# Designing a minibinder for the RQC P-site tRNA stabilizing factor

The binder covers a patch on the RQC P-site tRNA stabilizing factor from Clostridia made up of a positively charged loop, the helix that follows it, and a nearby turn between strands with a phenylalanine at its edge. It is a minibinder of 72 residues that meets this surface mainly through helices 1 and 3.

Target sequence: MRIDKYLKVSRLIKRRTLANEACEQGRVKINGKTAKPSSEVNVGDIIEIQFGNSLTKVEVTSVAEHVTKAGSKEMYIIK

Starting binder: QPPIKAKKGEKLSDNQIDIALDDILDNVKGKKKGKITPDQSDTIDALIDNLSKMDDQDRFTLEILRNARAAQ

The predicted pose of the binder on its target:
Amino acid sequence: MRIDKYLKVSRLIKRRTLANEACEQGRVKINGKTAKPSSEVNVGDIIEIQFGNSLTKVEVTSVAEHVTKAGSKEMYIIK
Amino acid sequence: QPPIKAKKGEKLSDNQIDIALDDILDNVKGKKKGKITPDQSDTIDALIDNLSKMDDQDRFTLEILRNARAAQ
């Protein structure tokens, strides 16, 4: 799954356009490497998201698409 | 999808916000060296109003919009 879609579906970033721009600005890393909007997300990947002074670090536990708020929280574990 | 045109104080759905952001960023980041039009400047004002009570992600969005307009 593309990281920009993953971020939106997981609700880690609420807007796909914003997820795309965050990647473009180098605010998103997969396994310590700066992600492109098209970068693939796999189970077990570590994603870091930098919004201003906030750093969010998660481990990917699922890439299945969930439309519910509760289902989206099962896509990752906060580190 | 037709471009979103909005005025200050106009309420926008999440989908309308997404479309408007995409349109503005495509114009600013495109090779046309597009300037922000008066309609786009009005839409940016509407977006700022719709995002003004928002979380860190909305603050990042506002930064993007302000930078796009300031790059004129």

All structures and binding effects here come from computation rather than measurement, and they may be mistaken. Each mutant is built on and compared with the template, meaning the best design so far.

## 1. N15D/Q57D

Binder Asn15, in helix 1, has no consistent partner on the target. Gln57, in helix 3, hydrogen-bonds to the backbone of target Leu12 and Lys14 and rests against Ile13, Lys14, Leu18 and Phe51.

Predicted affinity falls, so the starting design remains the template. The mutant cannot be placed reliably on the target. Aspartate is shorter than glutamine and lacks its amide donor, which may cost the backbone bonds, though the two replacements are not separated.

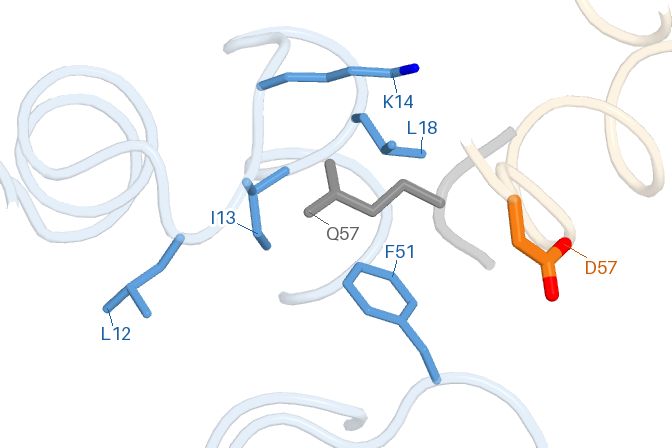
Q57D laid onto the earlier design's pose, with the old side chain gray, the new one orange, and target Leu12, Ile13, Lys14, Leu18 and Phe51 blue. In every panel, a dashed line is a polar contact in that particular model; a bond that most other predictions lack is treated as absent in the text.

## 2. D22S

Binder Asp22, in helix 1, only grazes target Thr17. Serine is predicted to boost binding, and this mutant becomes the template.

Ser22 stays just as marginal, but binder Leu21 now leans on Thr17. A smaller, uncharged neighbour may let this part of the helix settle closer.

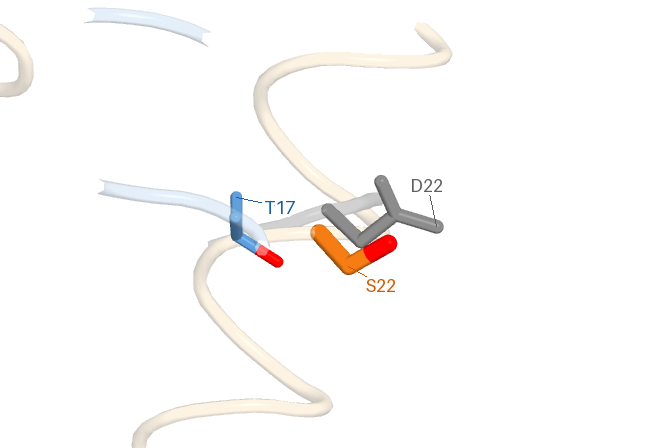
D22S beside target Thr17.

## 3. T61S

Binder Thr61, in helix 3, brushes target Leu18, and serine removes its methyl group. Predicted binding is weaker, so threonine stays.

Ser61 keeps the faint contact, while binder Leu21 loses touch with target Thr17. A small shift of the whole binder could account for that distant loss.

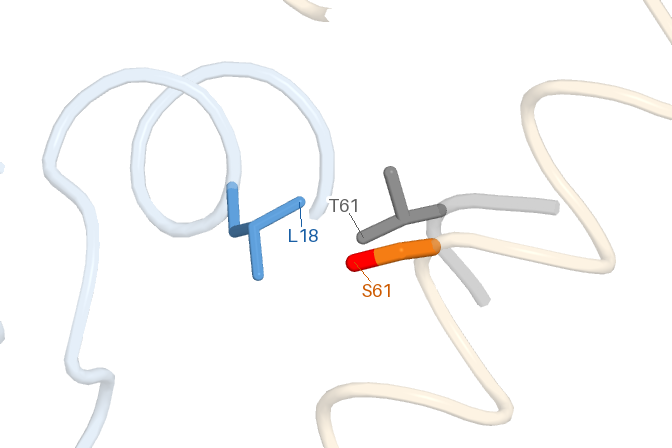
T61S beside target Leu18.

## 4. D55Y/F60W

Binder Asp55, in the loop before helix 3, forms a salt bridge with target Lys14. Phe60, within that helix, lies against target Leu18, Glu21, Ala22, Gln25, Arg27 and Phe51.

The modelled interface deteriorates severely, and the pair is dropped. No dependable binding mode emerges. Tyrosine gives up the charge that pairs with Lys14, and tryptophan may be too bulky for its site; either could be responsible.

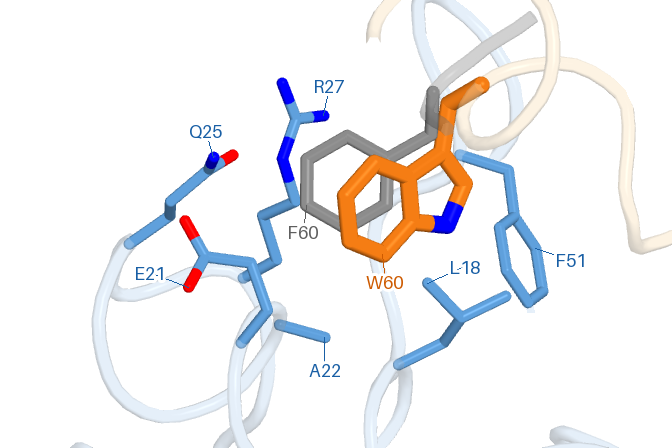
F60W among target Leu18, Glu21, Ala22, Gln25, Arg27 and Phe51.

## 5. I17V/K29A

In binder helix 1, Ile17 rests on target Arg15, and Lys29 forms salt bridges with target Glu21 and Glu24. Shortening both is predicted to be very harmful, and the template is unchanged.

The binder's position becomes uncertain. Alanine cannot pair with the glutamates and valine offers Arg15 less surface, so the helix may loosen in both places.

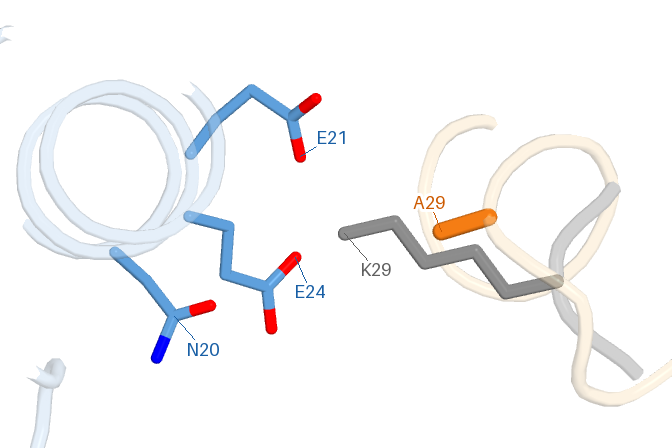
K29A laid onto the earlier pose, near target Asn20, Glu21 and Glu24.

## 6. D18E/F60Y

Binder Asp18, in helix 1, hydrogen-bonds to target Thr17, while Phe60 sits between the target helix, Arg27 and Phe51. The replacements add a methylene and a hydroxyl, respectively.

Predicted affinity falls steeply, and neither is kept. With no trustworthy model of the complex, the cause is open, but both side chains grow and may lack the room.

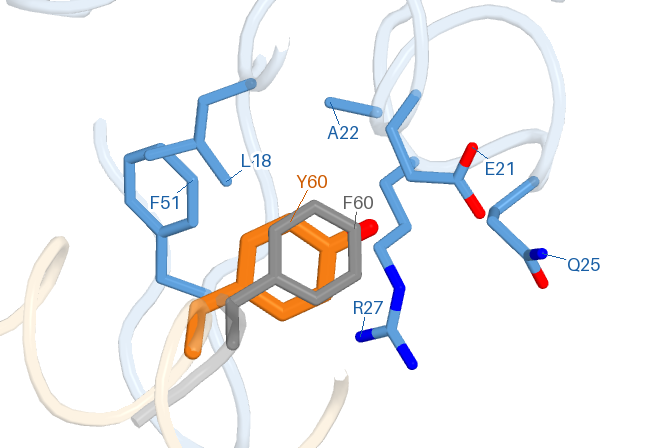
F60Y with target Leu18, Gln25, Arg27 and Phe51 around it.

## 7. Q57W/T61Y

Binder Gln57 bonds to the backbone of target Leu12 and Lys14, and Thr61, a turn along the helix, lightly touches target Leu18. With aromatic residues at both positions, predicted binding is far weaker, and the template stands.

The mutant finds no well-defined position. Large rings could hold helix 3 away from the target loop, and tryptophan cannot reproduce an amide's paired donor and acceptor.

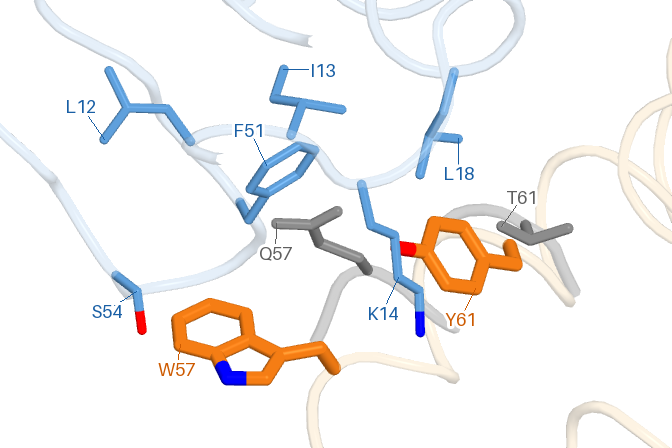
Q57W/T61Y laid onto the earlier pose, near target Leu12, Lys14, Leu18 and Phe51.

## 8. D14E/N15E

In binder helix 1, Asp14 meets target Arg15 through a salt bridge and a backbone hydrogen bond, while Asn15 makes no lasting contact. Predicted affinity rises, and both glutamates enter the template.

Glu14 keeps the salt bridge without the backbone bond, and Glu15 remains unpaired. Elsewhere, binder Asp18 gains a bond to the backbone of target Thr17, and Arg15 gains a salt bridge with binder Asp58 and a hydrogen bond with Thr61. The longer Glu14 may let Arg15 reach both helices, or the added negative charge at position 15 may suit the basic loop.

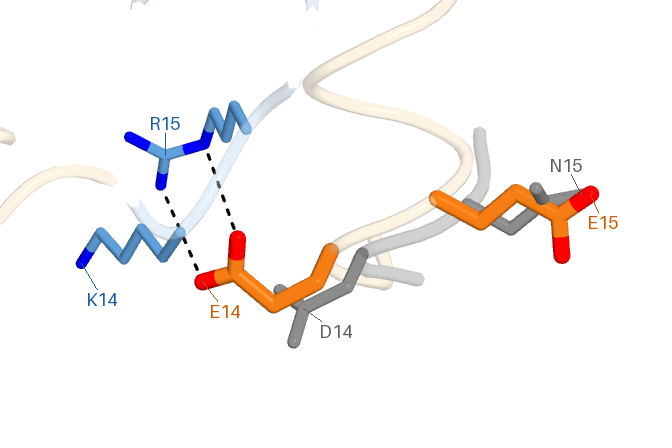
D14E/N15E near target Lys14 and Arg15.

## 9. Q57E/D58E

Binder Gln57 holds the backbone of target Leu12 and Lys14, and its helix 3 neighbour Asp58 forms salt bridges with Lys14 and Arg15. Glutamate at both is predicted to diminish binding greatly, and the mutant is set aside.

Glu57 bonds to the backbone of Lys14 and Arg15 but no longer to Leu12, and Glu58 has no steady partner. Binder Asp18 gains a salt bridge with Arg15 while losing its bonds to target Thr17, and binder Asp56 comes against target Phe51. Charge alone seems insufficient at this loop, where reach and hydrogen-bond donation probably matter too.

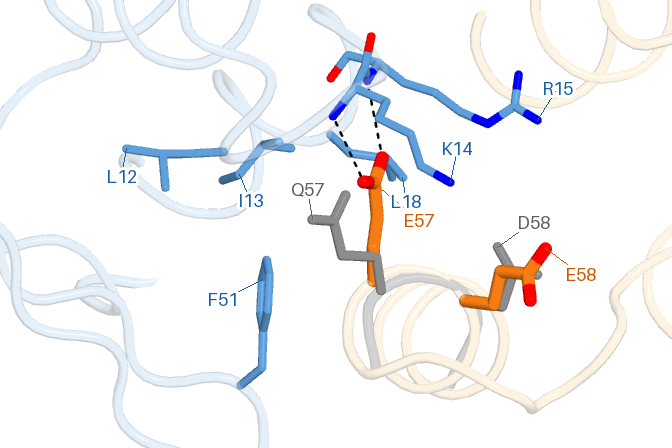
Q57E/D58E with target Leu12, Lys14, Arg15 and Phe51.

## 10. F60Y/I64R

Binder Phe60 spans the target helix, Arg27 and Phe51, and Ile64, one turn further along helix 3, rests against target Glu21. The pair is predicted to be very harmful and is not carried forward.

Arginine could in principle pair with Glu21, yet no convincing complex forms in the model. F60Y also appears in mutant 6, which casts suspicion on tyrosine without isolating it.

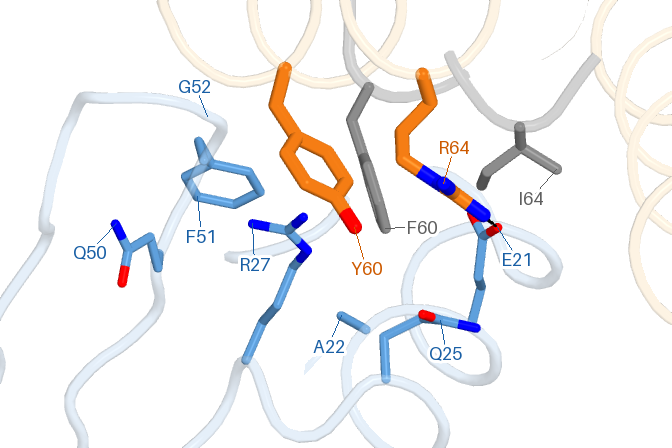
F60Y/I64R near target Glu21, Gln25, Arg27 and Phe51.

## 11. D18T/S22T

Binder Asp18 lies against target Arg15 and bonds to both the side chain and backbone of Thr17, which binder Ser22 only skims. Predicted binding is much weaker with the threonines, so the template is retained.

The binding mode is unresolved. Threonine branches close to the backbone and is a poor helix former, so a pair one turn apart might strain helix 1 or crowd the target.

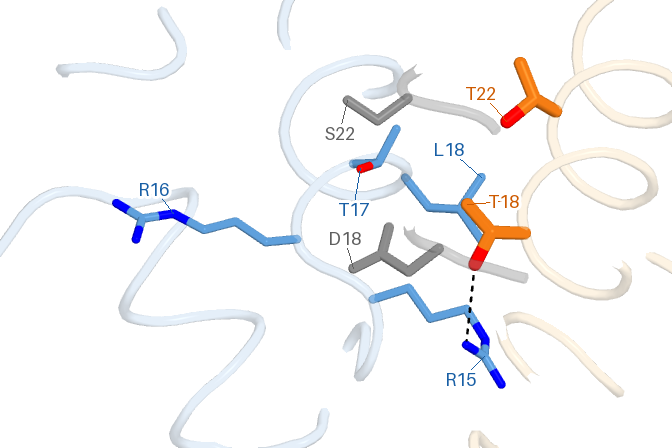
D18T/S22T facing target Arg15, Arg16, Thr17 and Leu18.

## 12. I64V

Binder Ile64 leans on target Glu21, and valine is one carbon smaller. Predicted affinity falls, and isoleucine is kept.

Val64 still touches Glu21, but binder Thr61 loses its hydrogen bond to target Arg15. The fuller side chain may help seat helix 3, with effects beyond its own contact.

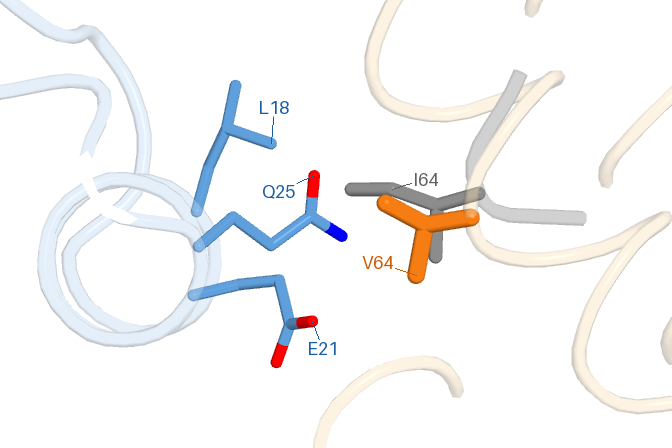
I64V near target Leu18, Glu21 and Gln25.

## 13. K29L/I64T

Binder Lys29 pairs with target Glu21 and Glu24, and Ile64 reaches Glu21 from the other binder helix. The modelled interface deteriorates sharply, leaving the template as it is.

No reliable placement remains. The mutant loses both a complementary charge and some nonpolar surface around Glu21. Either might matter, consistent with mutants 5 and 12.

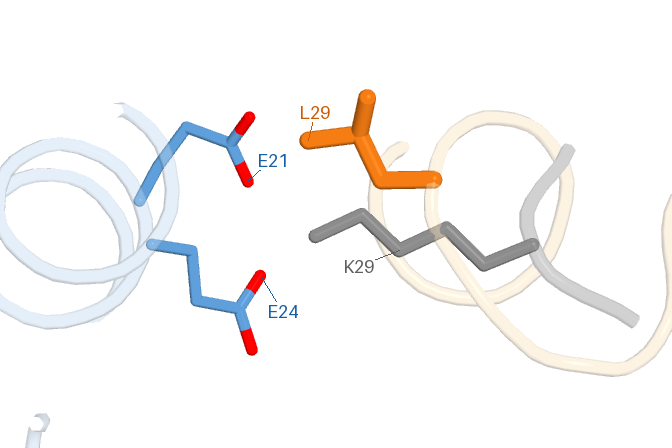
K29L laid onto the earlier pose, beside target Glu21 and Glu24.

## 14. D18A/F60N

Binder Asp18 touches target Arg15 and hydrogen-bonds to Thr17, while Phe60 contacts target Leu18, Glu21, Ala22, Gln25, Arg27 and Phe51. Predicted affinity rises greatly, and this mutant becomes the template.

Ala18 makes a backbone hydrogen bond with Arg15, and Asn60 touches only Phe51. Contacts move along helix 1: binder Leu25 now rests on target Thr17 and Leu18, and binder Asp26 bonds to Thr17. Meanwhile, binder Glu14 and Ile17 release Arg15, and Leu21 leaves Thr17.

Smaller side chains may allow the helices to settle into a better fit, although neither replacement can be credited alone. A residue with many contacts is evidently not always the best occupant of its position.

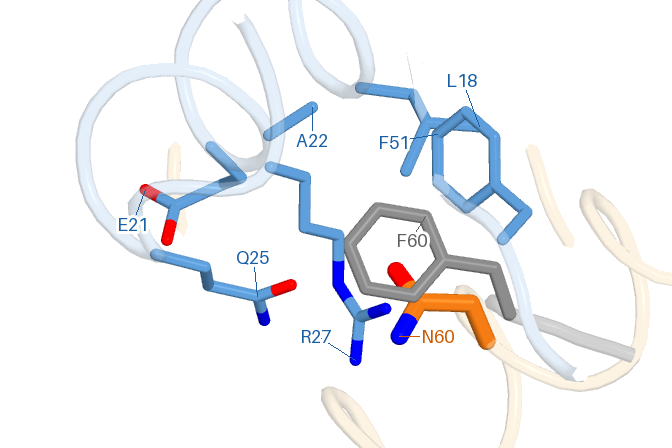
F60N among target Leu18, Glu21, Ala22, Gln25, Arg27 and Phe51.

## 15. N60A/E63Q

In binder helix 3, Asn60 touches target Phe51, and Glu63 just reaches target Arg27. The replacements are predicted to be harmless, with binding about the same, and the template is not updated.

Ala60 still meets Phe51, while Gln63 has no regular partner. Binder Leu21 and Ser22 pick up contacts with target Arg15 as Ala18 loses its bond there, and Gln57 leans on target Lys14. Neither the amide at position 60 nor the charge at 63 appears essential.

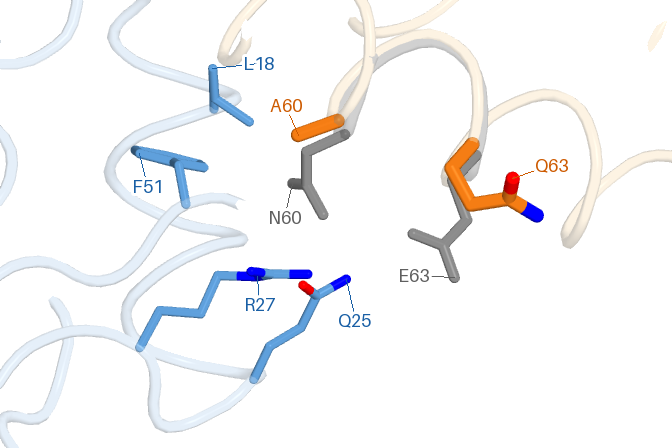
N60A/E63Q near target Leu18, Gln25, Arg27 and Phe51.

## 16. D26N/D55N

Binder Asp26, in helix 1, hydrogen-bonds to target Thr17, and loop residue Asp55 pairs with target Lys14. Asparagine keeps their size and removes their charge.

This is predicted to diminish binding drastically, so both aspartates stay. The model no longer settles on a position for the binder. Loss of the Lys14 salt bridge would fit mutant 4 as well, but a weaker bond to Thr17 could also contribute.

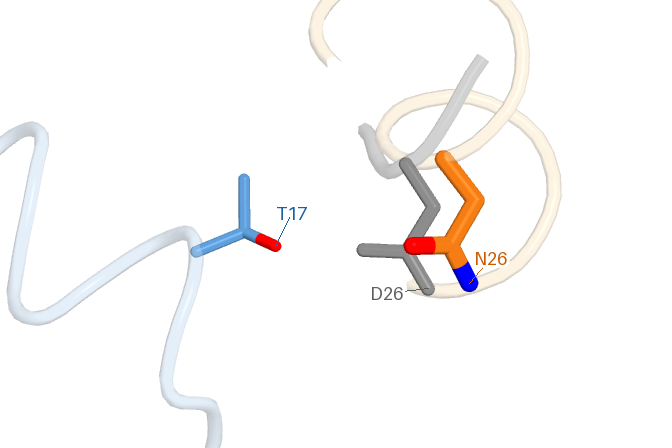
D26N laid onto the earlier pose, beside target Thr17.

## 17. Q57A

Binder Gln57 bonds to the backbone of target Leu12 and Lys14 and nestles against Ile13, Leu18 and Phe51. With alanine, predicted binding is far weaker, and glutamine is retained.

The mutant has no dependable placement. This single replacement ties the loss to position 57, suggesting that glutamine anchors the binder through its reach and its amide. That also fits the mutants carrying aspartate, tryptophan or glutamate here.

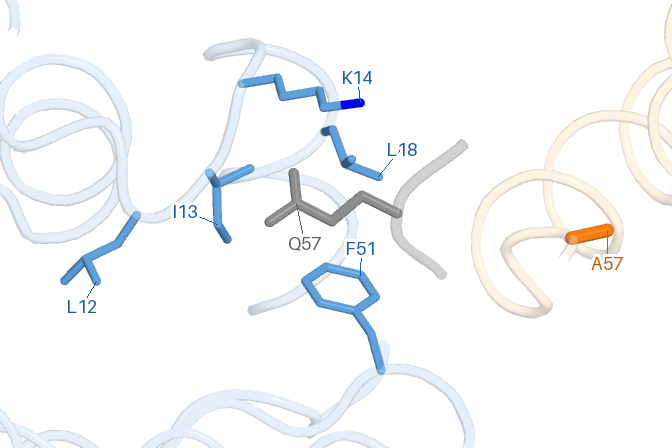
Q57A laid onto the earlier pose, with target Leu12, Ile13, Lys14, Leu18 and Phe51.

## The best design and what the target wants

Mutant 14 is the best design overall, with predicted binding far stronger than at the start. It carries D14E/N15E/D18A/D22S/F60N.

Final binder: QPPIKAKKGEKLSEEQIAIALSDILDNVKGKKKGKITPDQSDTIDALIDNLSKMDDQDRNTLEILRNARAAQ

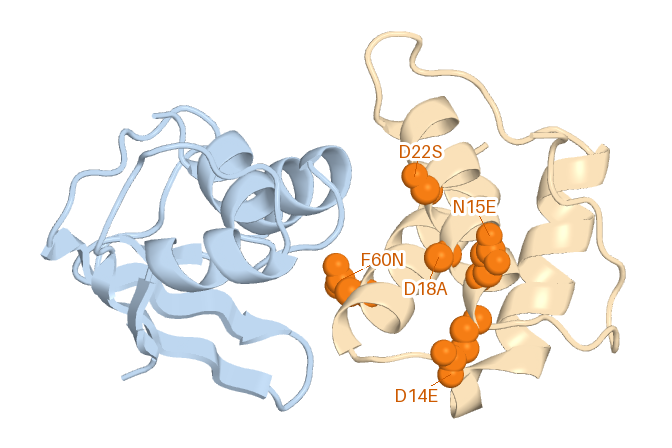
The final complex, with the target pale blue, the binder pale orange and side chains that differ from the start as orange spheres.

At the target's basic loop, the predictions favor glutamine at binder position 57 to bond with the backbone, flanked by aspartates at 55 and 58 that pair with Lys14 and, for Asp58, Arg15. Binder Asp56 extends this patch to target Phe51 and Ser54, and threonine is preferred to serine at 61.

Along the target helix, the favored design has a nonpolar Leu25 against target Thr17 and Leu18, with Asp26 hydrogen-bonding to Thr17. Binder Lys29 and Ile64 supply a positive charge and a full aliphatic side chain beside target Glu21. Small residues are favored at binder positions 18 and 60, at least in combination, as is serine over aspartate at 22. Glutamates at 14 and 15 are predicted to help when introduced together, though neither is part of the final interface.

The predictions argue most directly against removing Gln57 or trimming Thr61 or Ile64. On the less certain evidence of paired replacements, they also discourage larger aromatics at 60, glutamate or threonine at 18, lengthening Asp58, and removing the charge at 26, 29 or 55.